Target, a bacterial transcriptional activator domain-containing protein: MLALYDLLYRVEPSPVVALNRVVAVAEVHGASAALEVLDGLAADPRLARQHRLHAVRAHLSERVGDLGGAREDYTEAAARSSNETERSYLLEQEARIAARMDQHPTGVGAQRRTS

Starting binder, a nanobody (VHH): QVQLVESVGGLVQPGDSLRLSCAASGPIANPPGMAWFRQVPGKEREFVSHISRSGRTRYADSVEGRFTISRDSAKRTVYLQMNTLAPEDTAAYYCAAKLRISIFFAEAEDYDSWGQGTLVTVSS

Folding the sequences together gives this model.
């Protein structure tokens, strides 16, 4: 699977192929490795403007425990999506992560600390 | 390299139920995702439902609560149970397969293989 995506990207370097490759890297090598690949792609203006880049990054960020970053990216992906079903899905993911963050209240934040 | 064959559709009355099936065959018969789309003449194909290899399901808002996608891995078949059918559900229904790993599911361009389509007509 991953080798096929590598070949496709070399022959036809497109945003769709590049983003599909990142997801495949995550399945084979883990989310941290995939985020490194994605960071390299995000430097390319043609790929950086792709609304689905935010959705892929949100997905990977959640897998590595960066819930705040994942929420920001899901929100941005939803704002840029013109597909109503996809937008609804992305907002559901943002809400799910927000609920998880509320389930882990800590003494963080100066306004709420009781030390 | 994946062949998809939908069951015969039909002509039904409002409020009726109908079940479609889609049999997958060929070298890649257990794809990462399967979906149903529908098309009314003069319009683009519209997402209806998706099921992932792991069994996670998604639905378009217009059908959620009425339609159920399911999968029988042993038979390599995906089903669409359509309940409470209305004239607005009249369309050609297409089975689709996603052969690449992807987190996206709601656009026709997310799918690599398609069935020939089957007509469902709900009388008005």

The site was largely helical. The binder's CDR3 laid Ile103 and Phe104 against target Ala55 and Val56, and Phe105 against target Tyr89. Salt bridges joined binder Arg58, in CDR2, to target Glu92, and binder Asp110 to target Arg52. Numbering is sequential along each chain rather than by an antibody scheme, with binder positions 100 to 110 falling in CDR3.

All structures, and all gains and losses in binding, were computed rather than measured. Each mutant carried substitutions in the binder and was compared with its parent, the best design up to that point.

Phe104→Gln/Phe105→Leu left the nanobody a weaker predicted binder. Phe104 had rested on target Arg52, Ala55 and Val56, and Phe105 on Tyr89. The mutant could not be placed reliably, perhaps because it lost two broad aromatic surfaces at once.

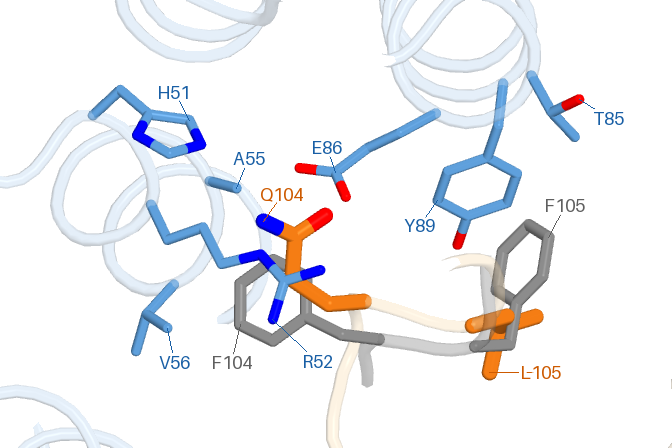
Phe104→Gln/Phe105→Leu laid onto the parent's pose, with old side chains gray, new ones orange and target residues, including Arg52, Val56 and Tyr89, blue. The close-ups each come from a single predicted structure, whose polar contacts are dashed; a bond that most other predictions lack is treated as absent in the text.

For Ile101→Lys/Ala106→Tyr, the computation gave weaker binding. Ile101 had touched target Met1 and Glu27, while Ala106 sat against Thr85 and Glu86. No dependable pose emerged, and either the added charge or the bulky ring could have been responsible.

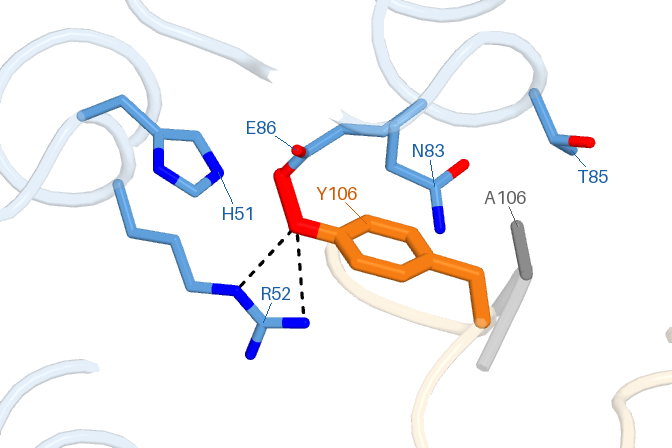
Ala106→Tyr beside target Asn83, Thr85 and Glu86.

After Ile101→Trp/Glu107→Asp, the modelled interface was plausibly less stable. Glu107 had hydrogen-bonded to target Asn83. A shorter acid may have missed that partner, or tryptophan may have crowded the surface at target Met1 and Glu27, but the mutant's placement was too uncertain to tell.

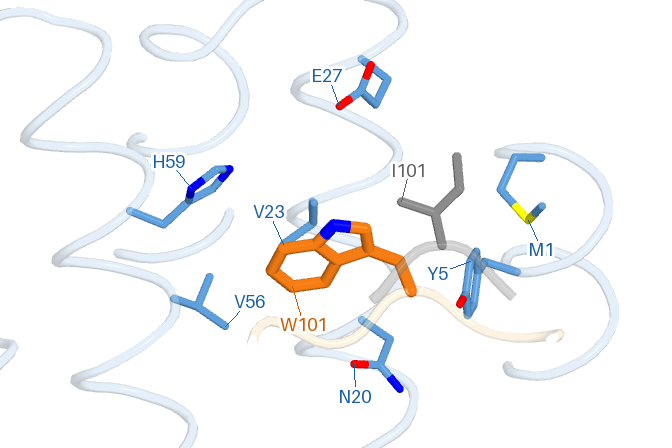
Ile101→Trp near target Met1, Tyr5 and Glu27.

Glu107→Asp alone came down to poorer predicted binding. Again no pose was convincing. The charge was preserved, so in this parent the extra methylene of glutamate seemed to matter, possibly for reaching target Asn83.

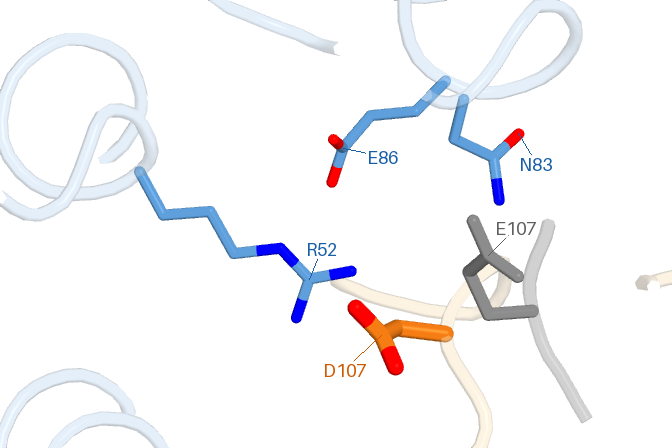
Glu107→Asp with target Arg52, Asn83 and Glu86.

The Ala106→Ser mutant was predicted to be an impaired binder. Alanine had nestled against target Thr85 and Glu86, its backbone hydrogen-bonded to Asn83. A hydroxyl may have been costly to bury there, though no trustworthy structure was available to show it.

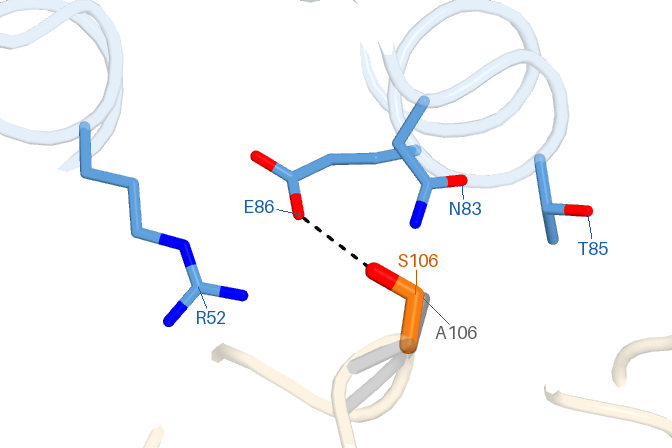
Ala106→Ser beside target Asn83, Thr85 and Glu86.

The Arg58→Val/Ala106→Val mutant was expected to bind better, and became the parent. Val58 kept the contact with target Tyr89 but gave up the salt bridge to Glu92. Val106 lay against target Asn83, Thr85 and Glu86 without the earlier backbone hydrogen bond. Binder Glu107 also lost its contacts with Asn83 and its unfavorable closeness to Glu86. Nonpolar packing and reduced repulsion may have outweighed the lost polar bonds, but neither valine was tested alone.

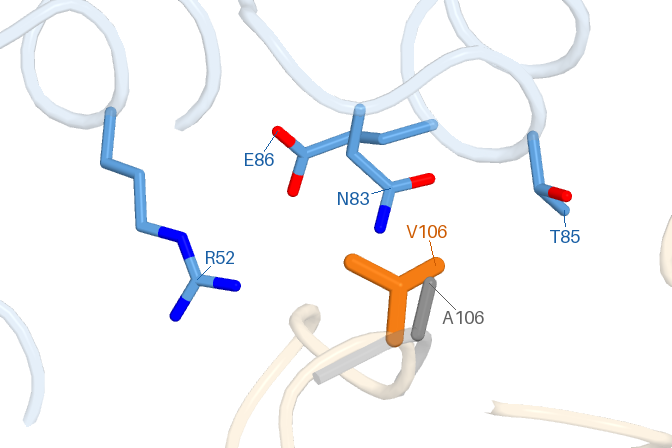
Ala106→Val beside target Asn83, Thr85 and Glu86.

Asp110→Val made the nanobody a stronger predicted binder and was carried forward. The salt bridge to target Arg52 disappeared, and valine only grazed Val16. Elsewhere, the backbone of binder Ile101 gained a hydrogen bond to target Asn20, Ile103 picked up target Val23, and Phe104 lost target Ala55. The benefit may therefore have come from the loop settling differently.

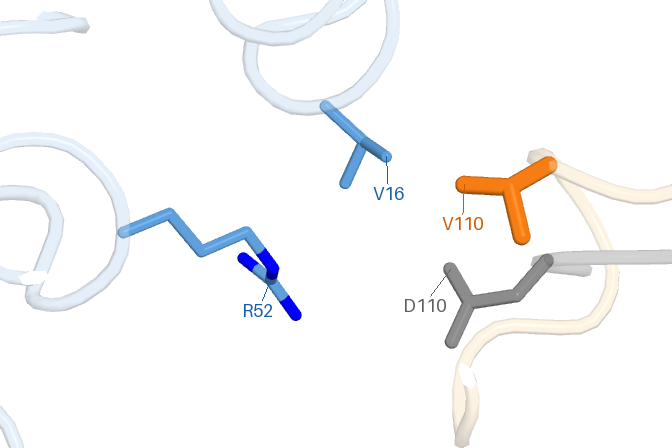
Asp110→Val with target Val16 and Arg52.

For Arg100→Phe/Phe104→His, much weaker binding was computed. Arg100 had no lasting contact in this parent, whereas Phe104 lay among target Leu19, Asn20, Arg52 and Val56. The smaller, more polar histidine was thus the likelier cause, although the pair was not separated and gave no reliable pose.

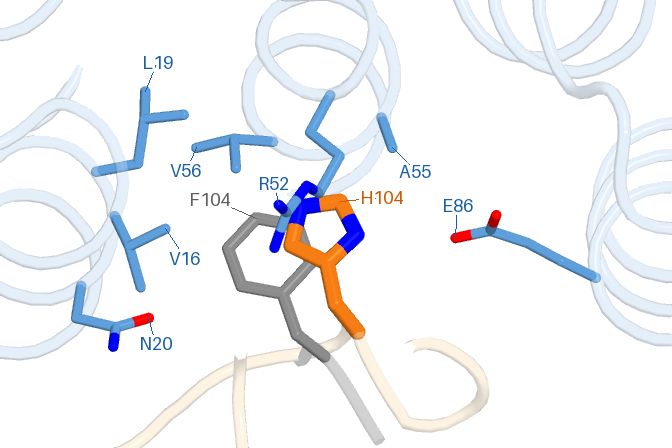
Phe104→His among target Leu19, Asn20, Arg52 and Val56.

With Ile103→Leu, the interface was predicted to be less stable. Leucine still met target Val23, Val56 and His59 but missed Ala55, and the bond from binder Ile101 to target Asn20 was lost. Moving the side chain's branch point apparently spoiled a close fit.

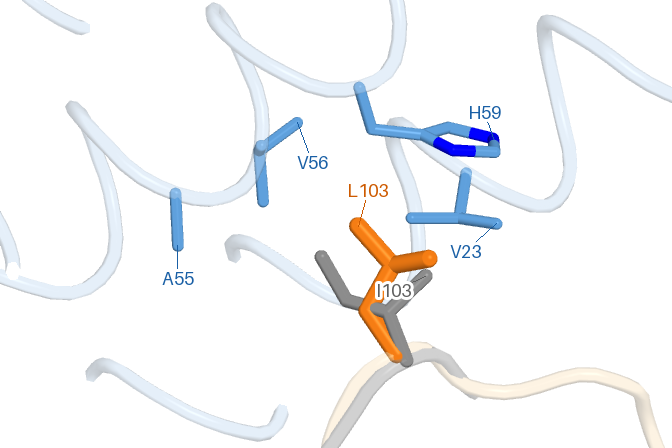
Ile103→Leu against target Val23, Ala55, Val56 and His59.

The upshot of Phe105→Trp was far poorer predicted binding. Phenylalanine had leaned on target Tyr89, and the mutant found no well-defined position. The larger indole may not have fitted the space beside that ring.

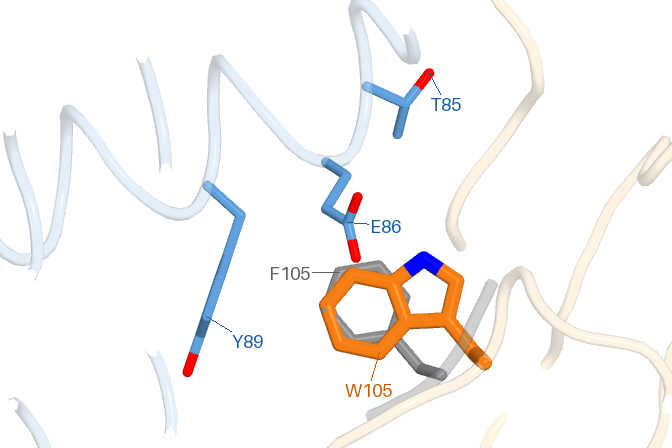
Phe105→Trp near target Thr85, Glu86 and Tyr89.

For Ser102→Thr, the computed verdict was an impaired binder. Both side chains hydrogen-bonded to target Asn20, so the contacts did not explain the cost of the extra methyl group.

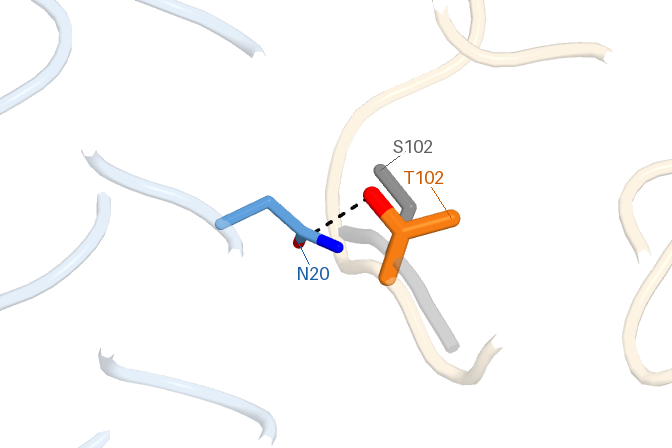
Ser102→Thr beside target Asn20.

The Ile103→Met mutant was expected to bind worse. Methionine reached the same target residues, Val23, Ala55, Val56 and His59, leaving no lost contact to blame. Together with the leucine result, this suggested a preference for the stiffer, beta-branched isoleucine.

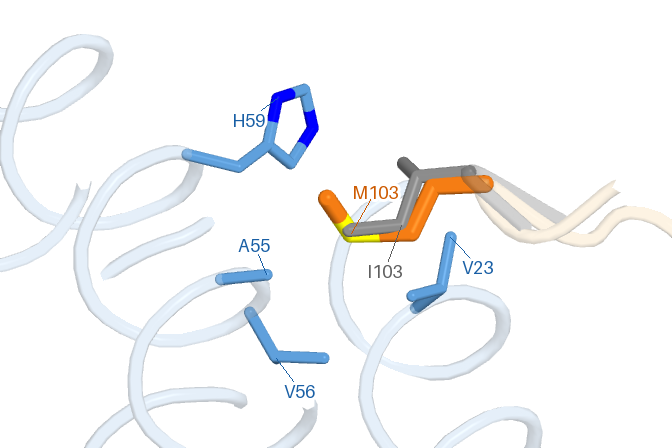
Ile103→Met against target Val23, Ala55, Val56 and His59.

Phe104→Trp left a much weaker binder in the prediction. No credible pose was found, and the space among target Leu19, Asn20, Arg52 and Val56 may have been too tight for a double ring. Aromatic character alone did not seem sufficient.

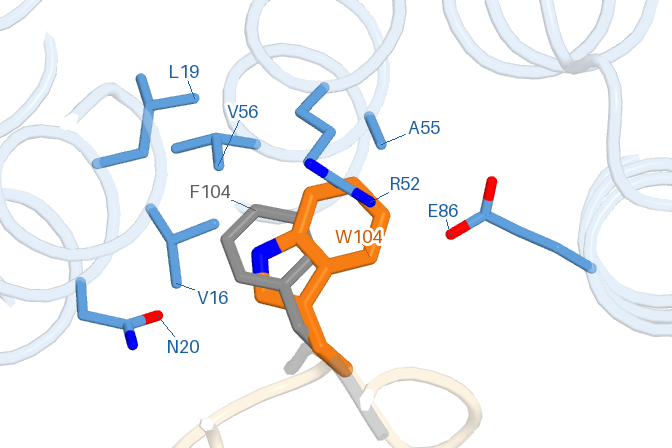
Phe104→Trp among target Leu19, Asn20, Arg52 and Val56.

Phe105→Ile/Val106→Asp was computed to weaken binding greatly. It removed the ring next to target Tyr89 and put an acid where valine had touched Asn83 and Glu86. Lost packing and repulsion from Glu86 were both plausible causes, but the mutant's own contacts remained uncertain.

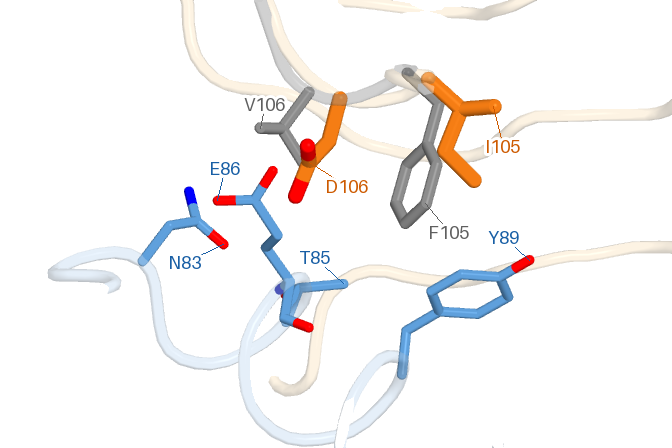
Phe105→Ile/Val106→Asp laid onto the parent's pose, with target Asn83, Thr85, Glu86 and Tyr89.

After Tyr59→Arg/Glu109→Met, the modelled interface looked far less stable. Binder position 59, in CDR2, only brushed target Thr85 with either residue. Met109 touched target Glu12 and Val16 but lacked glutamate's hydrogen bond to Ser14. The backbone of binder Ile101 switched from target Asn20 to Tyr5, which binder Arg100 also contacted. The lost hydrogen bonds may have mattered, though the new arginine could also have contributed.

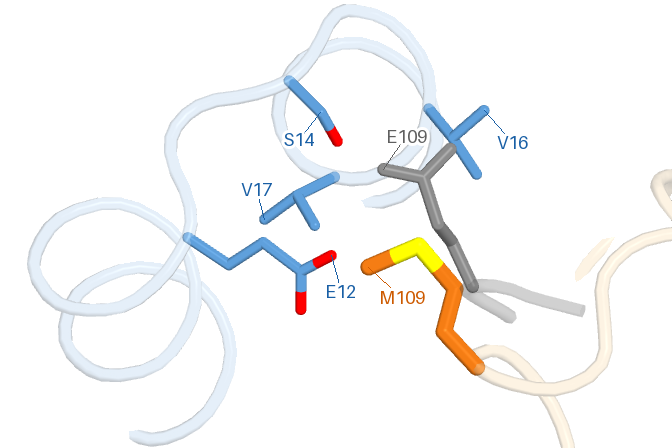
Glu109→Met near target Glu12, Ser14 and Val16.

Glu107→Asp, tried on the current parent, amounted to improved predicted binding and was kept. By now Glu107 formed a salt bridge with target Arg52, the former partner of binder Asp110. Aspartate retained that bridge, the contact with target Val16 and the closeness to Glu86, shedding only the packing against Arg52. These contacts did not explain the gain, but the change of partners may explain why a substitution unfavorable in the starting design helped here.

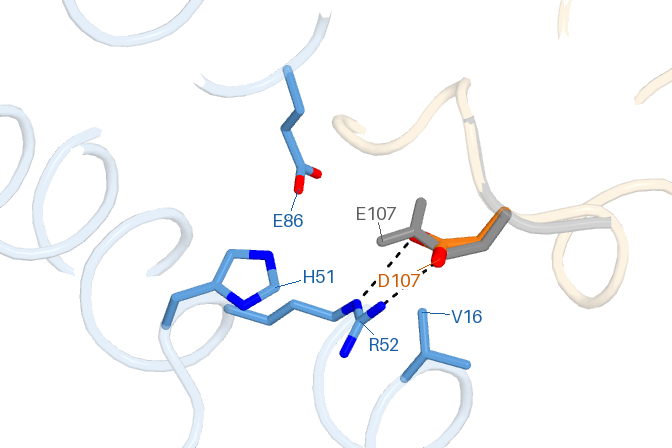
Glu107→Asp with target Val16, Arg52 and Glu86.

The Ile103→Thr/Glu109→Phe mutant was predicted to be a severely impaired binder. Threonine brought a hydroxyl to the largely nonpolar patch around target Val23 and Val56, and phenylalanine could not replace the side-chain hydrogen bond to Ser14. Either could have accounted for the lack of a dependable pose.

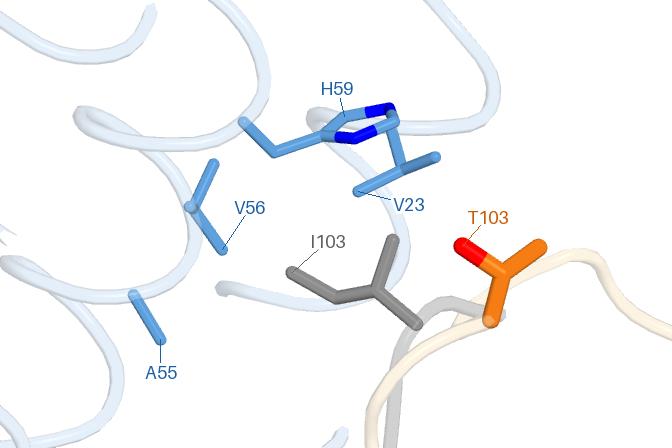
Ile103→Thr laid onto the parent's pose, with target Val23, Ala55, Val56 and His59.

The Ser52→Asn/Val58→Tyr mutant was expected to bind better, and both CDR2 substitutions were retained. Binder position 52 made no persistent contact before or after, while Tyr58 stayed on target Tyr89. Target Thr85 gained a backbone hydrogen bond from binder Tyr59 and packing from Phe105. The broader ring at 58 was the more direct explanation, but it was not tested without Asn52.

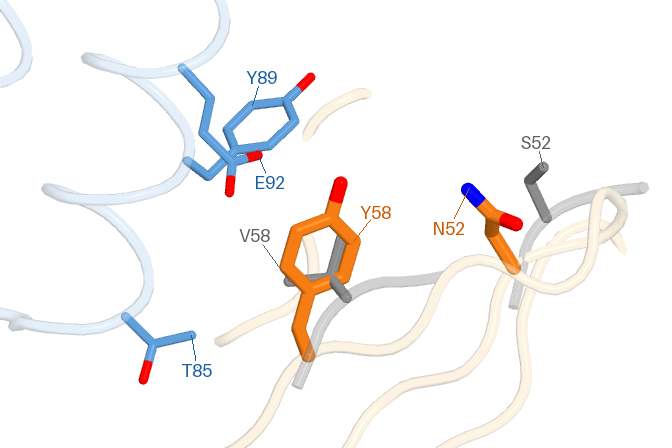
Ser52→Asn/Val58→Tyr near target Thr85, Tyr89 and Glu92.

This mutant was the best design overall, with a confidently modelled interface and far better predicted binding than the start. It carried Ser52→Asn/Arg58→Tyr/Ala106→Val/Glu107→Asp/Asp110→Val.

Final sequence: QVQLVESVGGLVQPGDSLRLSCAASGPIANPPGMAWFRQVPGKEREFVSHINRSGRTYYADSVEGRFTISRDSAKRTVYLQMNTLAPEDTAAYYCAAKLRISIFFVDAEVYDSWGQGTLVTVSS

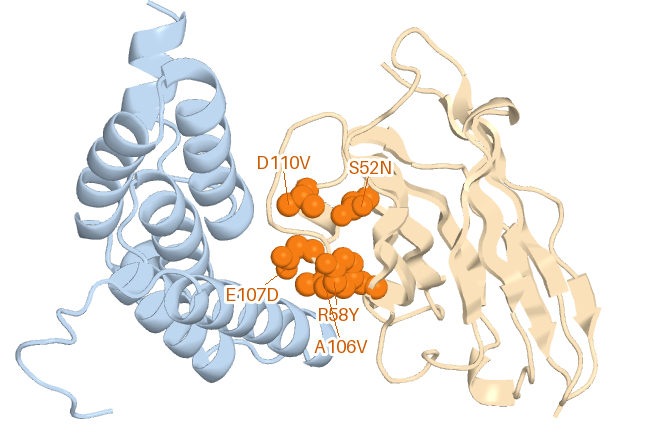
The whole final complex, with the target pale blue, the binder pale orange and side chains that differ from the start as orange spheres.

For this target, the predictions favored a closely fitted hydrophobic core in the binder's CDR3: Ile103 on target Val23, Ala55, Val56 and His59, Phe104 among target Val16, Leu19, Asn20, Arg52 and Val56, and Phe105 on target Thr85 and Tyr89. Beside it, the preferred design had a compact nonpolar valine at 106 and a tyrosine at 58 against target Tyr89, each introduced as part of a pair. Its polar anchors were Ser102 to target Asn20, Glu109 to target Ser14, and the Tyr59 backbone to target Thr85. Valine was favored over aspartate at 110, and the shorter acid at 107 only in the later parent, where that position paired with target Arg52.

The predictions argued against tryptophan at 104 or 105, leucine or methionine at 103, threonine at 102 and serine at 106. Paired substitutions also cautioned, less directly, against removing either phenylalanine ring, replacing Ile101 or Glu109, or putting an acid or a bulky ring at 106.